# Nanobody substitutions against a cytidyltransferase-like protein

The target is a cytidyltransferase-like domain-containing protein from a marine sediment metagenome.

Target sequence: MKTVMISGYFDPFHYAHLEYIKKASKLGDNLVCVVSDDKQARMKKGKANEPADKRAEIIDLILMGLGVQHTVYVNTIDETTYVAKVLRQIFPDIFCRGSDKAIEDMPPDEREACEELDIEIVHLDGVQAHGSDFV

Starting nanobody, numbered sequentially along the chain like the target: QVQLQESGGGLVQPGGSLRLSCAASGLTGNIYAMSWYRQAPGKERELVATTLGGGIITQYADSVKGRFTISRDNAKNTVSLQMNSLKPEDTAVYYCNLLLRKNGEIDDYWGQGTQVTVSS

Structure prediction before any mutation:
């Protein structure tokens, strides 16, 4: 089983998120979708447009409809707007980032996690990421 | 050397509960997954429940959802399976499985198995 992790706010969910999910799901057998919690949304954007549990429910239903083996996890363990702690806890085979994110701009603790745990970083081409949509 | 110590099996009536435990020692890499599998006589071994990485992601076979709960104690590198509302169909040998990742390779380890019998 090959686990792919994606992460983002998904707030609100829109079509670019669906394209991203579809591309990421093709890289492995199991998709873990990390949803930023309301605290992270307030830190990043000043507010959450929808509660994290509602955003997670929407994504879960969409992934069920796509027939993708998956887990949706609301990130309550990172205290920054990034995902280094949850990344270490999930320990995926592949961590996806949007194609507009340069590797040198990756938070050092996320890069360290990927190096230490042999996590492959994949930038998904052709997906336009909004700064508040993906992490 | 990696060792898995399983415990908690036994005989129980339908509707009863059991808790399985598996402690890992001698780890040579990072825990990629810890899981419970089962094998009934004449059937193939099947996945029951799994924890990924540090254990915050859990997944279950459809046949046990809502009845079984897998959990981790990372201080002891232990995975447990709480089995509630047991049915005769849950009768099997249950195996602990440990996946370690080191240098891009995954090594798997299996416990010796513990019998769970659900009968009137």
């Amino acid at each position: 089983m090959k686990t792919v992790m994606i992460s983002g706010y998904f707030d609100p969910f829109h079509y670019a998120h669906l394209e991203y999910i579809k591309k990421a799901s093709k890289l492995g057998d199991n998709l873990v979708c990390v949803v930023s919690d309301d605290k992270q949304a307030r830190m990043k954007k000043g507010k959450a447009n929808e509660p994290a549990d509602k955003r997670a429910e929407i994504i879960d239903l969409i992934l069920m409809g796509l027939g993708v083996q998956h887990t949706v996890y609301v990130n309550t363990i990172d205290e920054t707007t990034y995902v280094a702690k949850v990344l270490r806890q999930i320990f995926p085979d592949i961590f996806c980032r949007g194609s507009d994110k340069a590797i040198e701009d990756m938070p050092p603790d996320e890069r360290e996690a990927c190096e230490e745990l042999d996590i492959e970083i994949v930038h998904l081409d052709g997906v336009q990421a909004h700064g508040s949509d993906f992490v | 050397q990696v060792q898995l110590q399983e415990s908690g099996g036994g005989l129980v009536q339908p509707g009863g509960s059991l808790r399985l435990s598996c402690a890992a020692s001698g780890l040579t890499g990072n825990i990629y997954a810890m899981s419970w599998y089962r094998q009934a006589p004449g059937k193939e071994r099947e996945l029951v429940a799994t924890t990924l990485g540090g254990g915050i992601i859990t997944q279950y076979a459809d046949s046990v959802k809502g009845r079984f709960t897998i959990s981790r104690d990372n201080a002891k590198n232990t995975v447990s399976l709480q089995m509630n509302s047991l049915k005769p169909e849950d009768t099997a040998v249950y195996y602990c499985n440990l996946l370690l990742r080191k240098n891009g390779e995954i090594d798997d380890y299996w416990g010796q198995g513990t019998q769970v019998t659900v009968s009137s």

Every structure and outcome here comes from computation, not from measurement.

## The CDR loops at the target's strands and Phe91 loop

Is the interaction with the target likely to be reinforced by Q59N/R101I? No, it is likely badly undermined, and no reliable pose emerges. In the starting design, our current lead, CDR2's Gln59 hydrogen-bonds to the target's Asn30 and Thr71. CDR3's Arg101 rests on target Phe91, forms a salt bridge with Asp93 and bonds to the Leu117 backbone. Asparagine has less reach and isoleucine no charge, so either could be responsible.

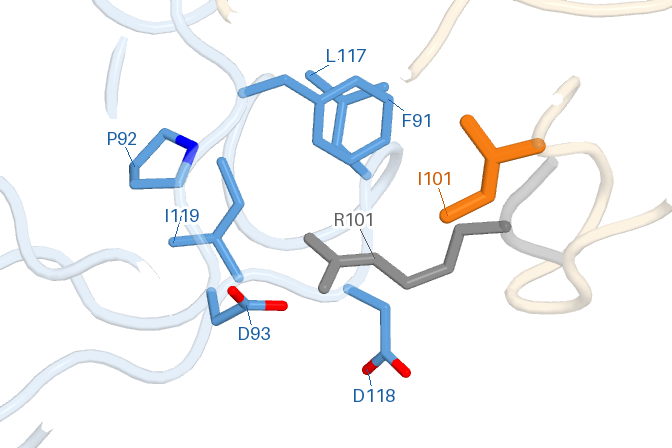
R101I beside target Phe91, Asp93 and Leu117, with the old side chain gray, the new one orange and target residues blue. The close-ups each come from a single predicted structure, whose polar contacts are dashed; only those that persist from model to model count as bonds in the text.

Is I31V/I57F predicted to be good or bad for binding? Very bad, with the binder's placement left uncertain. Ile31 in CDR1 only grazes target Phe91, whereas Ile57 in CDR2 nestles against target Val32, Thr71, Tyr73 and Ile90. A rigid ring may crowd that largely hydrophobic patch, though the paired substitution prevents a firm verdict.

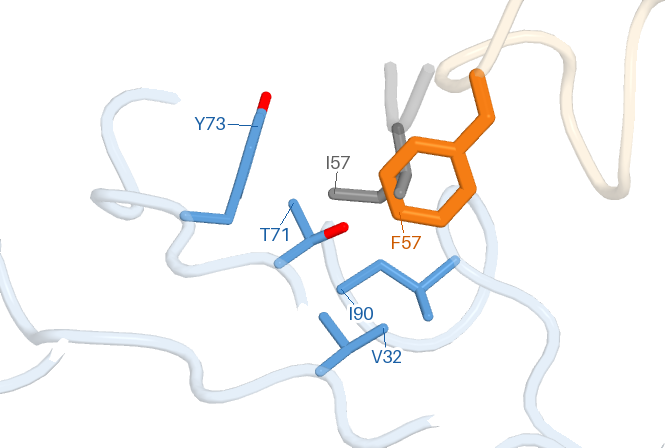
I57F among target Val32, Thr71, Tyr73 and Ile90.

Is I56L/I57F predicted to improve on the current lead? No, it is a large step backward, without a dependable pose. CDR2's Ile56 normally lies against target Tyr73, Gln89 and Ile90, so this round reshapes adjacent packing residues at once. Phe57 is the suspect shared with the previous round.

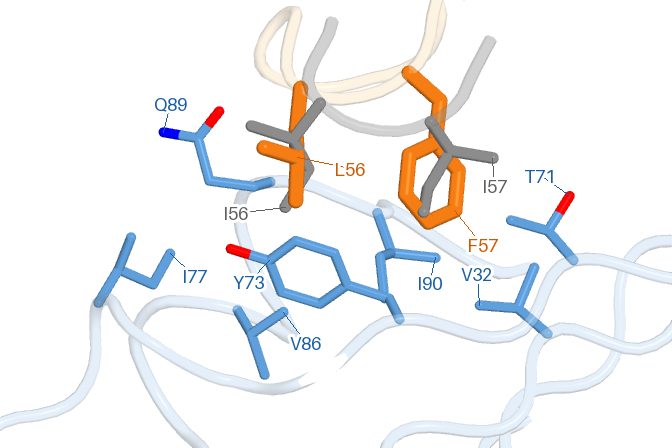
I56L/I57F near target Val32, Tyr73, Gln89 and Ile90.

What happens to predicted binding with I31M/L52F/G54N? It falls sharply, and the model cannot settle on a complex. Binder Ile31 makes only light contact, as does Leu52, which skims target Met1, Thr3, Asn30, Gln89 and Ile90. Gly54 pairs backbone to backbone with target Gln89. All the replacements add length or bulk, but the contacts do not identify a culprit.

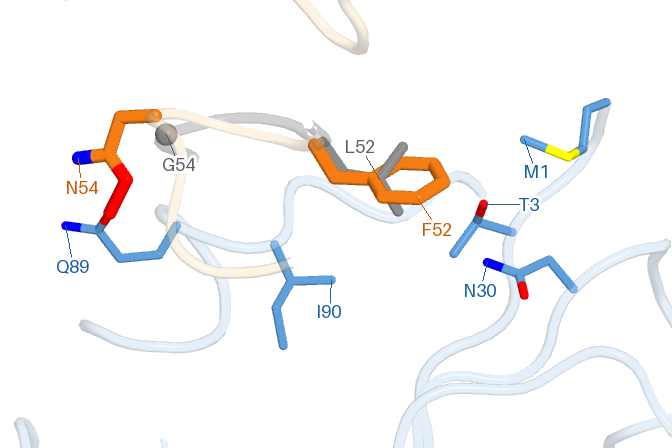
L52F/G54N near target Met1, Thr3, Gln89 and Ile90.

Is R101W likely to reinforce the interaction? No, it likely weakens it severely, leaving no trustworthy pose. Tryptophan could in principle cover target Phe91, but it cannot replace arginine's salt bridge to Asp93. This lone substitution suggests that the site needs a long, flexible, positive side chain.

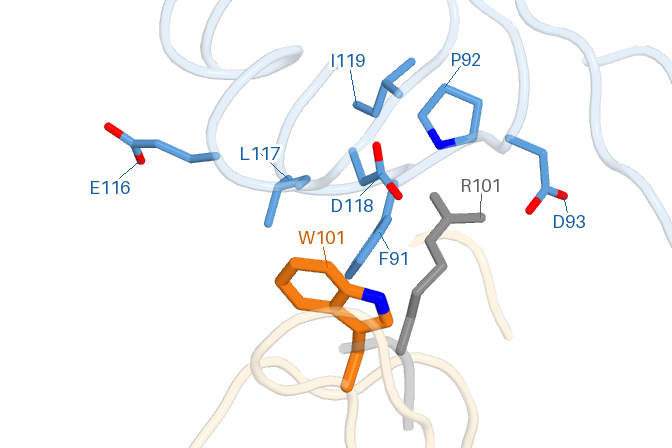
R101W beside target Phe91, Asp93 and Leu117.

Good or bad for predicted binding: L52I/I56L? Very bad, and the docking becomes uncertain. Both CDR2 substitutions preserve size and hydrophobicity while moving a branch point, one beside target Thr3 and the other beside Tyr73. Shape may matter here, but the old contacts do not explain so large a loss.

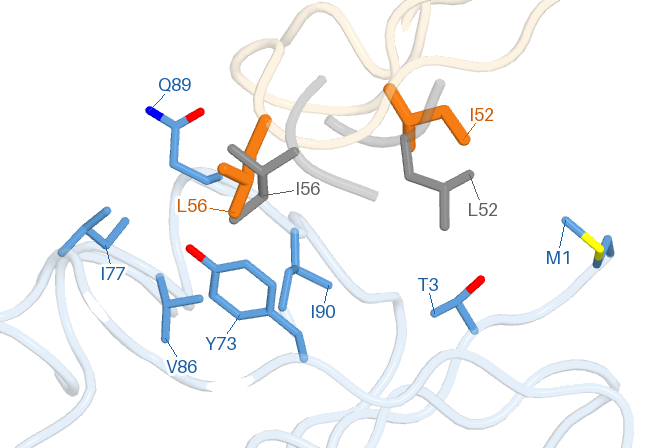
L52I/I56L near target Thr3, Tyr73, Gln89 and Ile90.

Should N30S/I57F/N103R rank above the current lead? No, it is predicted to be far worse, with no convincing pose. The binder's Asn30 in CDR1 leans on target Phe91 and Leu117, and its Asn103 in CDR3 brushes Asp118. Arginine might suit that acidic neighbor, but Phe57 is again present. Its repeated poor showing with different partners suggests a misfit, without isolating one.

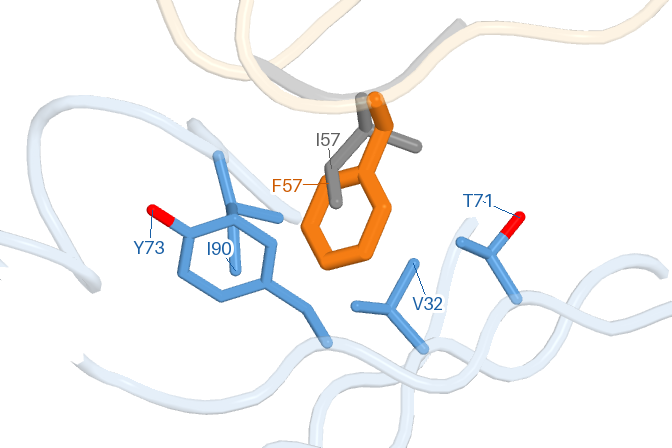
I57F near target Val32, Thr71, Tyr73 and Ile90, with the variant laid onto the earlier design's pose.

What happens to binding in L52T/N103D? It likely drops steeply, and no firm pose remains. Threonine shortens a lightly engaged CDR2 side chain, while aspartate puts a negative charge near target Asp118. Repulsion is a plausible cause, although this round cannot separate the substitutions.

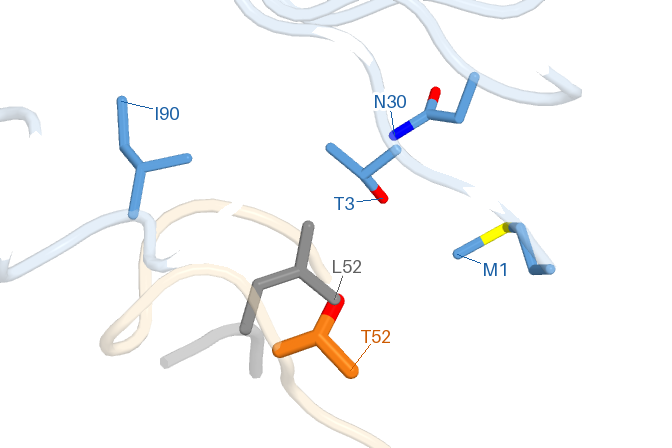
L52T near target Met1, Thr3, Asn30 and Ile90.

## CDR1 and its neighbors around Asp93

Is Y32R/I57T likely to strengthen the interaction? No, it likely does heavy damage, and the pose is unresolved. CDR1's Tyr32 lies against target Phe91 and Asp93, hydrogen-bonding to Asp93 and the Met1 backbone. Arginine could complement the aspartate, but threonine makes binder position 57 smaller and more polar against target Val32 and Ile90. The loss cannot be pinned on arginine.

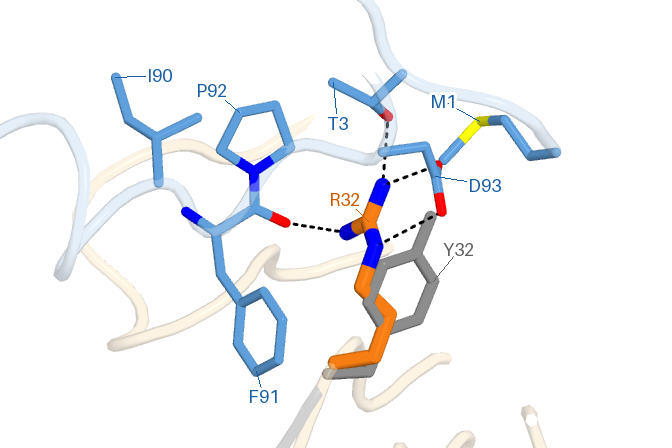
Y32R beside target Met1, Phe91 and Asp93.

Is N30I/Y32G/L52T predicted to be good or bad for binding? Neither, so the current lead stays. Gly32 gives up tyrosine's bonds, while Ile30 reaches target Asp118 as well as Phe91 and Leu117. Thr52 meets target Thr3 and bonds to the Ile90 backbone.

Elsewhere, binder Leu47 and Thr50 settle against target Met1, and Gly53 gains a backbone bond to Phe91. Binder Gly54 and Gly104 lose their bonds to Gln89 and Asp118, respectively. Gains and losses appear to cancel, and Thr52 proves tolerable in this company.

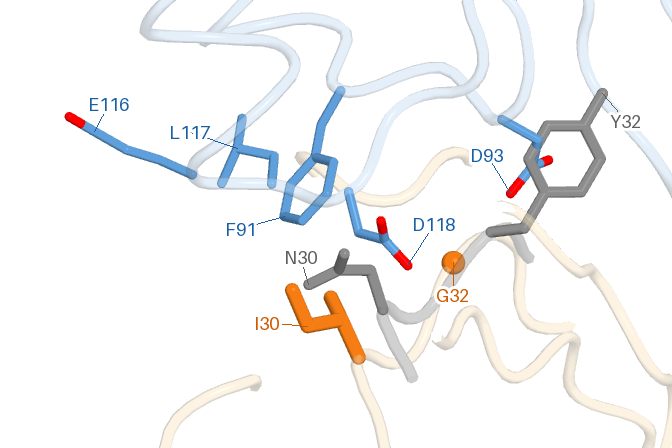
N30I/Y32G near target Phe91, Asp93, Leu117 and Asp118, with the old binder laid onto the new pose.

Is I56M predicted to improve on the current lead? No, it is a major step backward, with no credible pose. Methionine is hydrophobic too, but longer, unbranched and more flexible. The surface formed by target Tyr73, Gln89 and Ile90 seems to prefer a compact, branched partner.

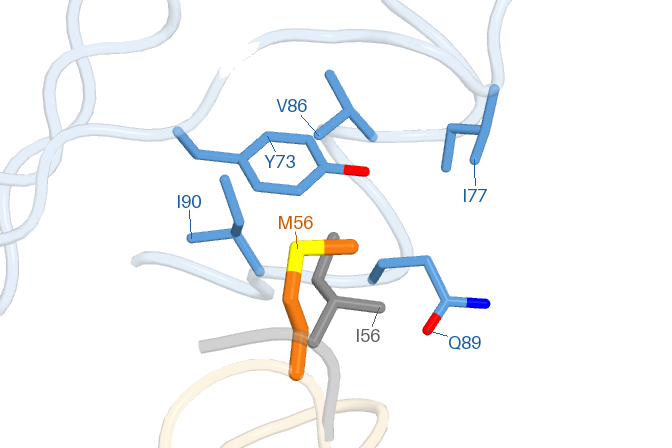
I56M against target Tyr73, Gln89 and Ile90.

What happens to predicted binding with G53L/R101M? It plunges, and the binder finds no clear placement. CDR2's Gly53 sits just off target Gln89, Ile90 and Phe91, where leucine may lack room. Methionine keeps much of Arg101's length but none of its charge, consistent with the earlier losses when the Asp93 salt bridge is removed.

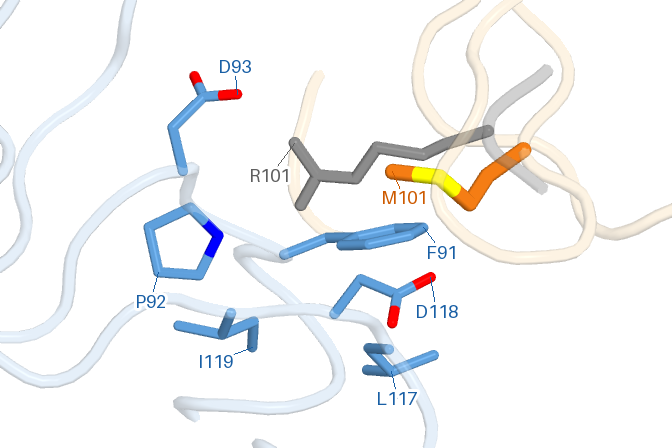
R101M near target Phe91, Asp93 and Leu117, with the variant laid onto the earlier design's pose.

Is Y32V likely to reinforce the interaction? No, it likely leaves it about as it is, and is not kept. Valine loses the bonds to target Met1 and Asp93 and only skims Phe91, while binder Asn30 slips off Leu117. Despite its contacts, tyrosine apparently contributes little overall.

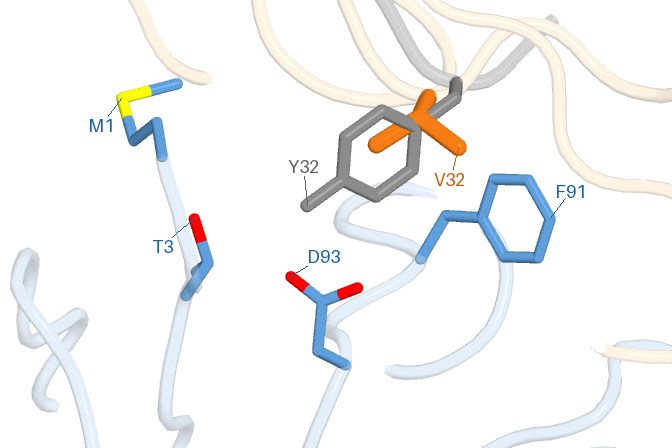
Y32V near target Met1, Phe91 and Asp93.

Good or bad for predicted binding: Y32K? Good, and this becomes the current lead. Lysine still lies against target Phe91, trades the Met1 backbone bond for one to the Phe91 backbone, and forms a salt bridge with Asp93. Binder Arg101 also gains contact with Asp118. A charged partner probably suits Asp93 better than tyrosine's hydroxyl; the earlier Arg32 variant is no clean counterexample, since it also lost Ile57.

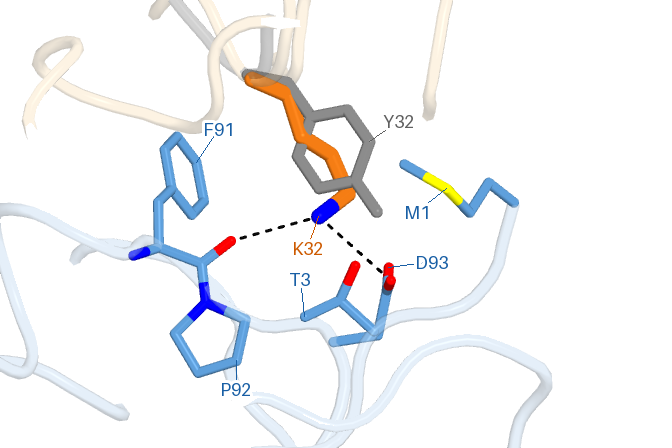
Y32K beside target Met1, Phe91 and Asp93.

## The rim from Met1 to Gln89 and Leu117

Is N30R/I56L/L99E predicted to outdo the current lead? Yes, it is an improvement, and all three substitutions carry forward. Arg30 spans target Phe91 and Leu117, where asparagine had come to rest on Phe91 alone. Leu56 keeps Tyr73 and Gln89 but loses Ile90. In CDR3, Glu99 just reaches target Met1, where leucine had no steady contact.

Binder Lys32 shifts its backbone partner from Phe91 to Met1 and presses against Asp93, while Arg101 gains a bond to the Pro92 backbone and eases off Asp118. No single substitution earns the credit, but Leu56 is evidently acceptable here despite appearing in earlier losses.

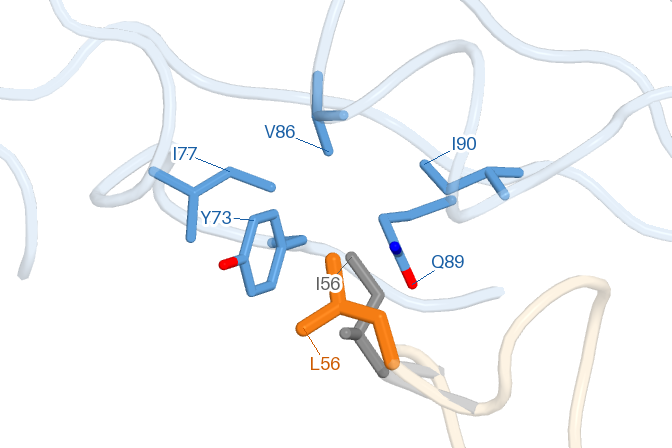
I56L against target Tyr73, Gln89 and Ile90.

What happens to binding in G54K/L56I? It likely goes up, giving a new current lead with both substitutions. Lys54 preserves the backbone bond to target Gln89 and adds side-chain packing against it. The restored Ile56 regains Ile90, and binder Ile57 packs against Val32 again. Fuller coverage of this helix end and the nearby strands may explain the gain, though the separate contributions are unknown.

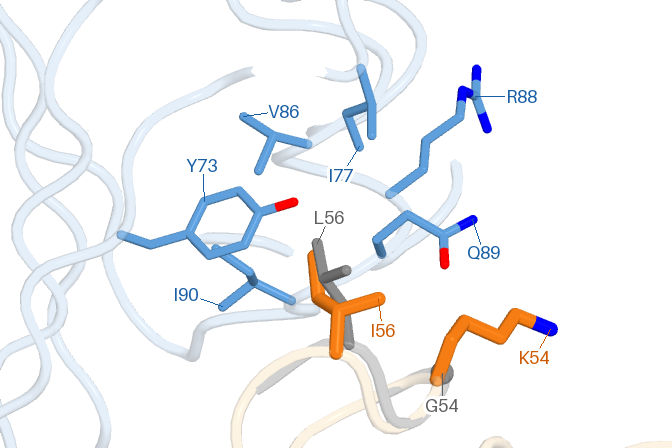
G54K/L56I near target Tyr73, Gln89 and Ile90.

Is E105I likely to reinforce the interaction? No, it likely makes little difference, and Glu105 stays. Neither side chain at this CDR3 position makes lasting contact with the target, which probably explains why exchanging charge for hydrophobicity matters so little.

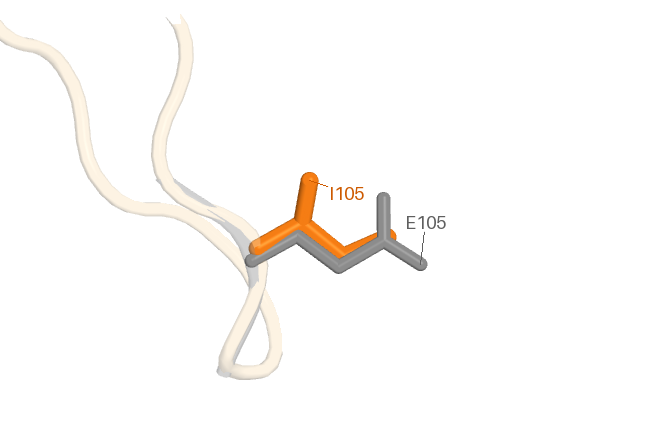
E105I, with no target residue close enough to be drawn.

Is L52N/I56Y/E99S predicted to be good or bad for binding? Very bad, with no reliable complex, so the current lead stands. Asn52 brings a polar group near target Val32 and Ile90, and Tyr56 puts a large ring where isoleucine fits. Ser99 is probably too short to keep the bond that Glu99 now makes to the target's Met1 backbone. Any of these could contribute.

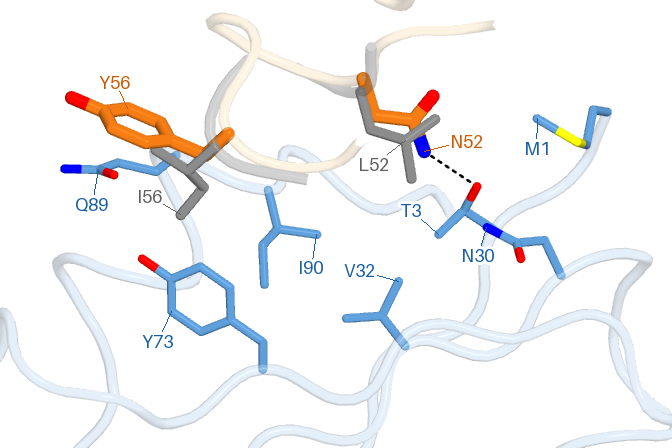
L52N/I56Y near target Thr3, Val32, Tyr73 and Ile90.

## The assembled interface

The best design carries N30R/Y32K/G54K/L99E relative to the start. It is predicted to bind far better, with a confidently modelled interface.

Its sequence: QVQLQESGGGLVQPGGSLRLSCAASGLTGRIKAMSWYRQAPGKERELVATTLGKGIITQYADSVKGRFTISRDNAKNTVSLQMNSLKPEDTAVYYCNLELRKNGEIDDYWGQGTQVTVSS

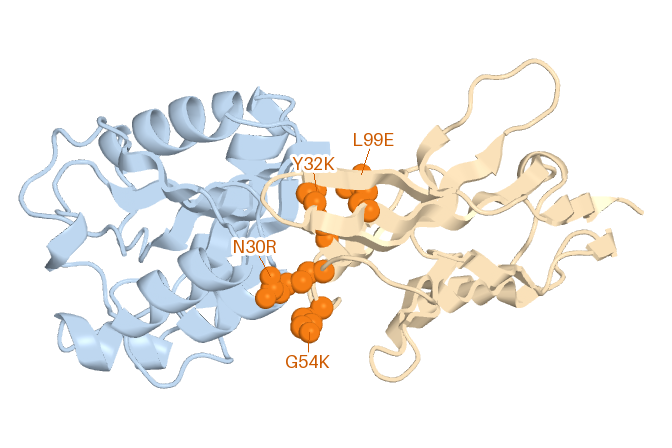
The whole final complex, with the target pale blue, the binder pale orange and side chains that differ from the start as orange spheres.

## What this target wants from a binder

The predictions favor long, positive side chains around the target's Phe91 and Asp93. Binder Lys32 and Arg101 each lie against the ring and form a salt bridge with the aspartate. Lys32 is the one gain traced to a single substitution, and every replacement of Arg101 accompanies a large loss. Beside them, binder Arg30 covers Phe91 and Leu117 and bonds to the Glu116 backbone.

Against target Val32, Tyr73 and Ile90, the predictions favor compact, branched hydrophobic residues, with isoleucine at binder positions 56 and 57. Leucine at 56 can be tolerated, depending on its company.

Polar contacts complete the favored interface. Binder Gln59 bonds to target Asn30, Gln69 and Thr71, and Glu99 to the Met1 backbone. The backbones of binder Lys54 and Gly104 hold target Gln89 and Asp118, respectively.

The predictions argue most directly against tryptophan at binder position 101 and methionine at 56. With less certainty, because these come only in combinations, they also disfavor other uncharged residues at 101, aromatic rings at 52, 56 or 57, threonine at 57, bulk at 53 and a negative charge at 103, beside the target's Asp118.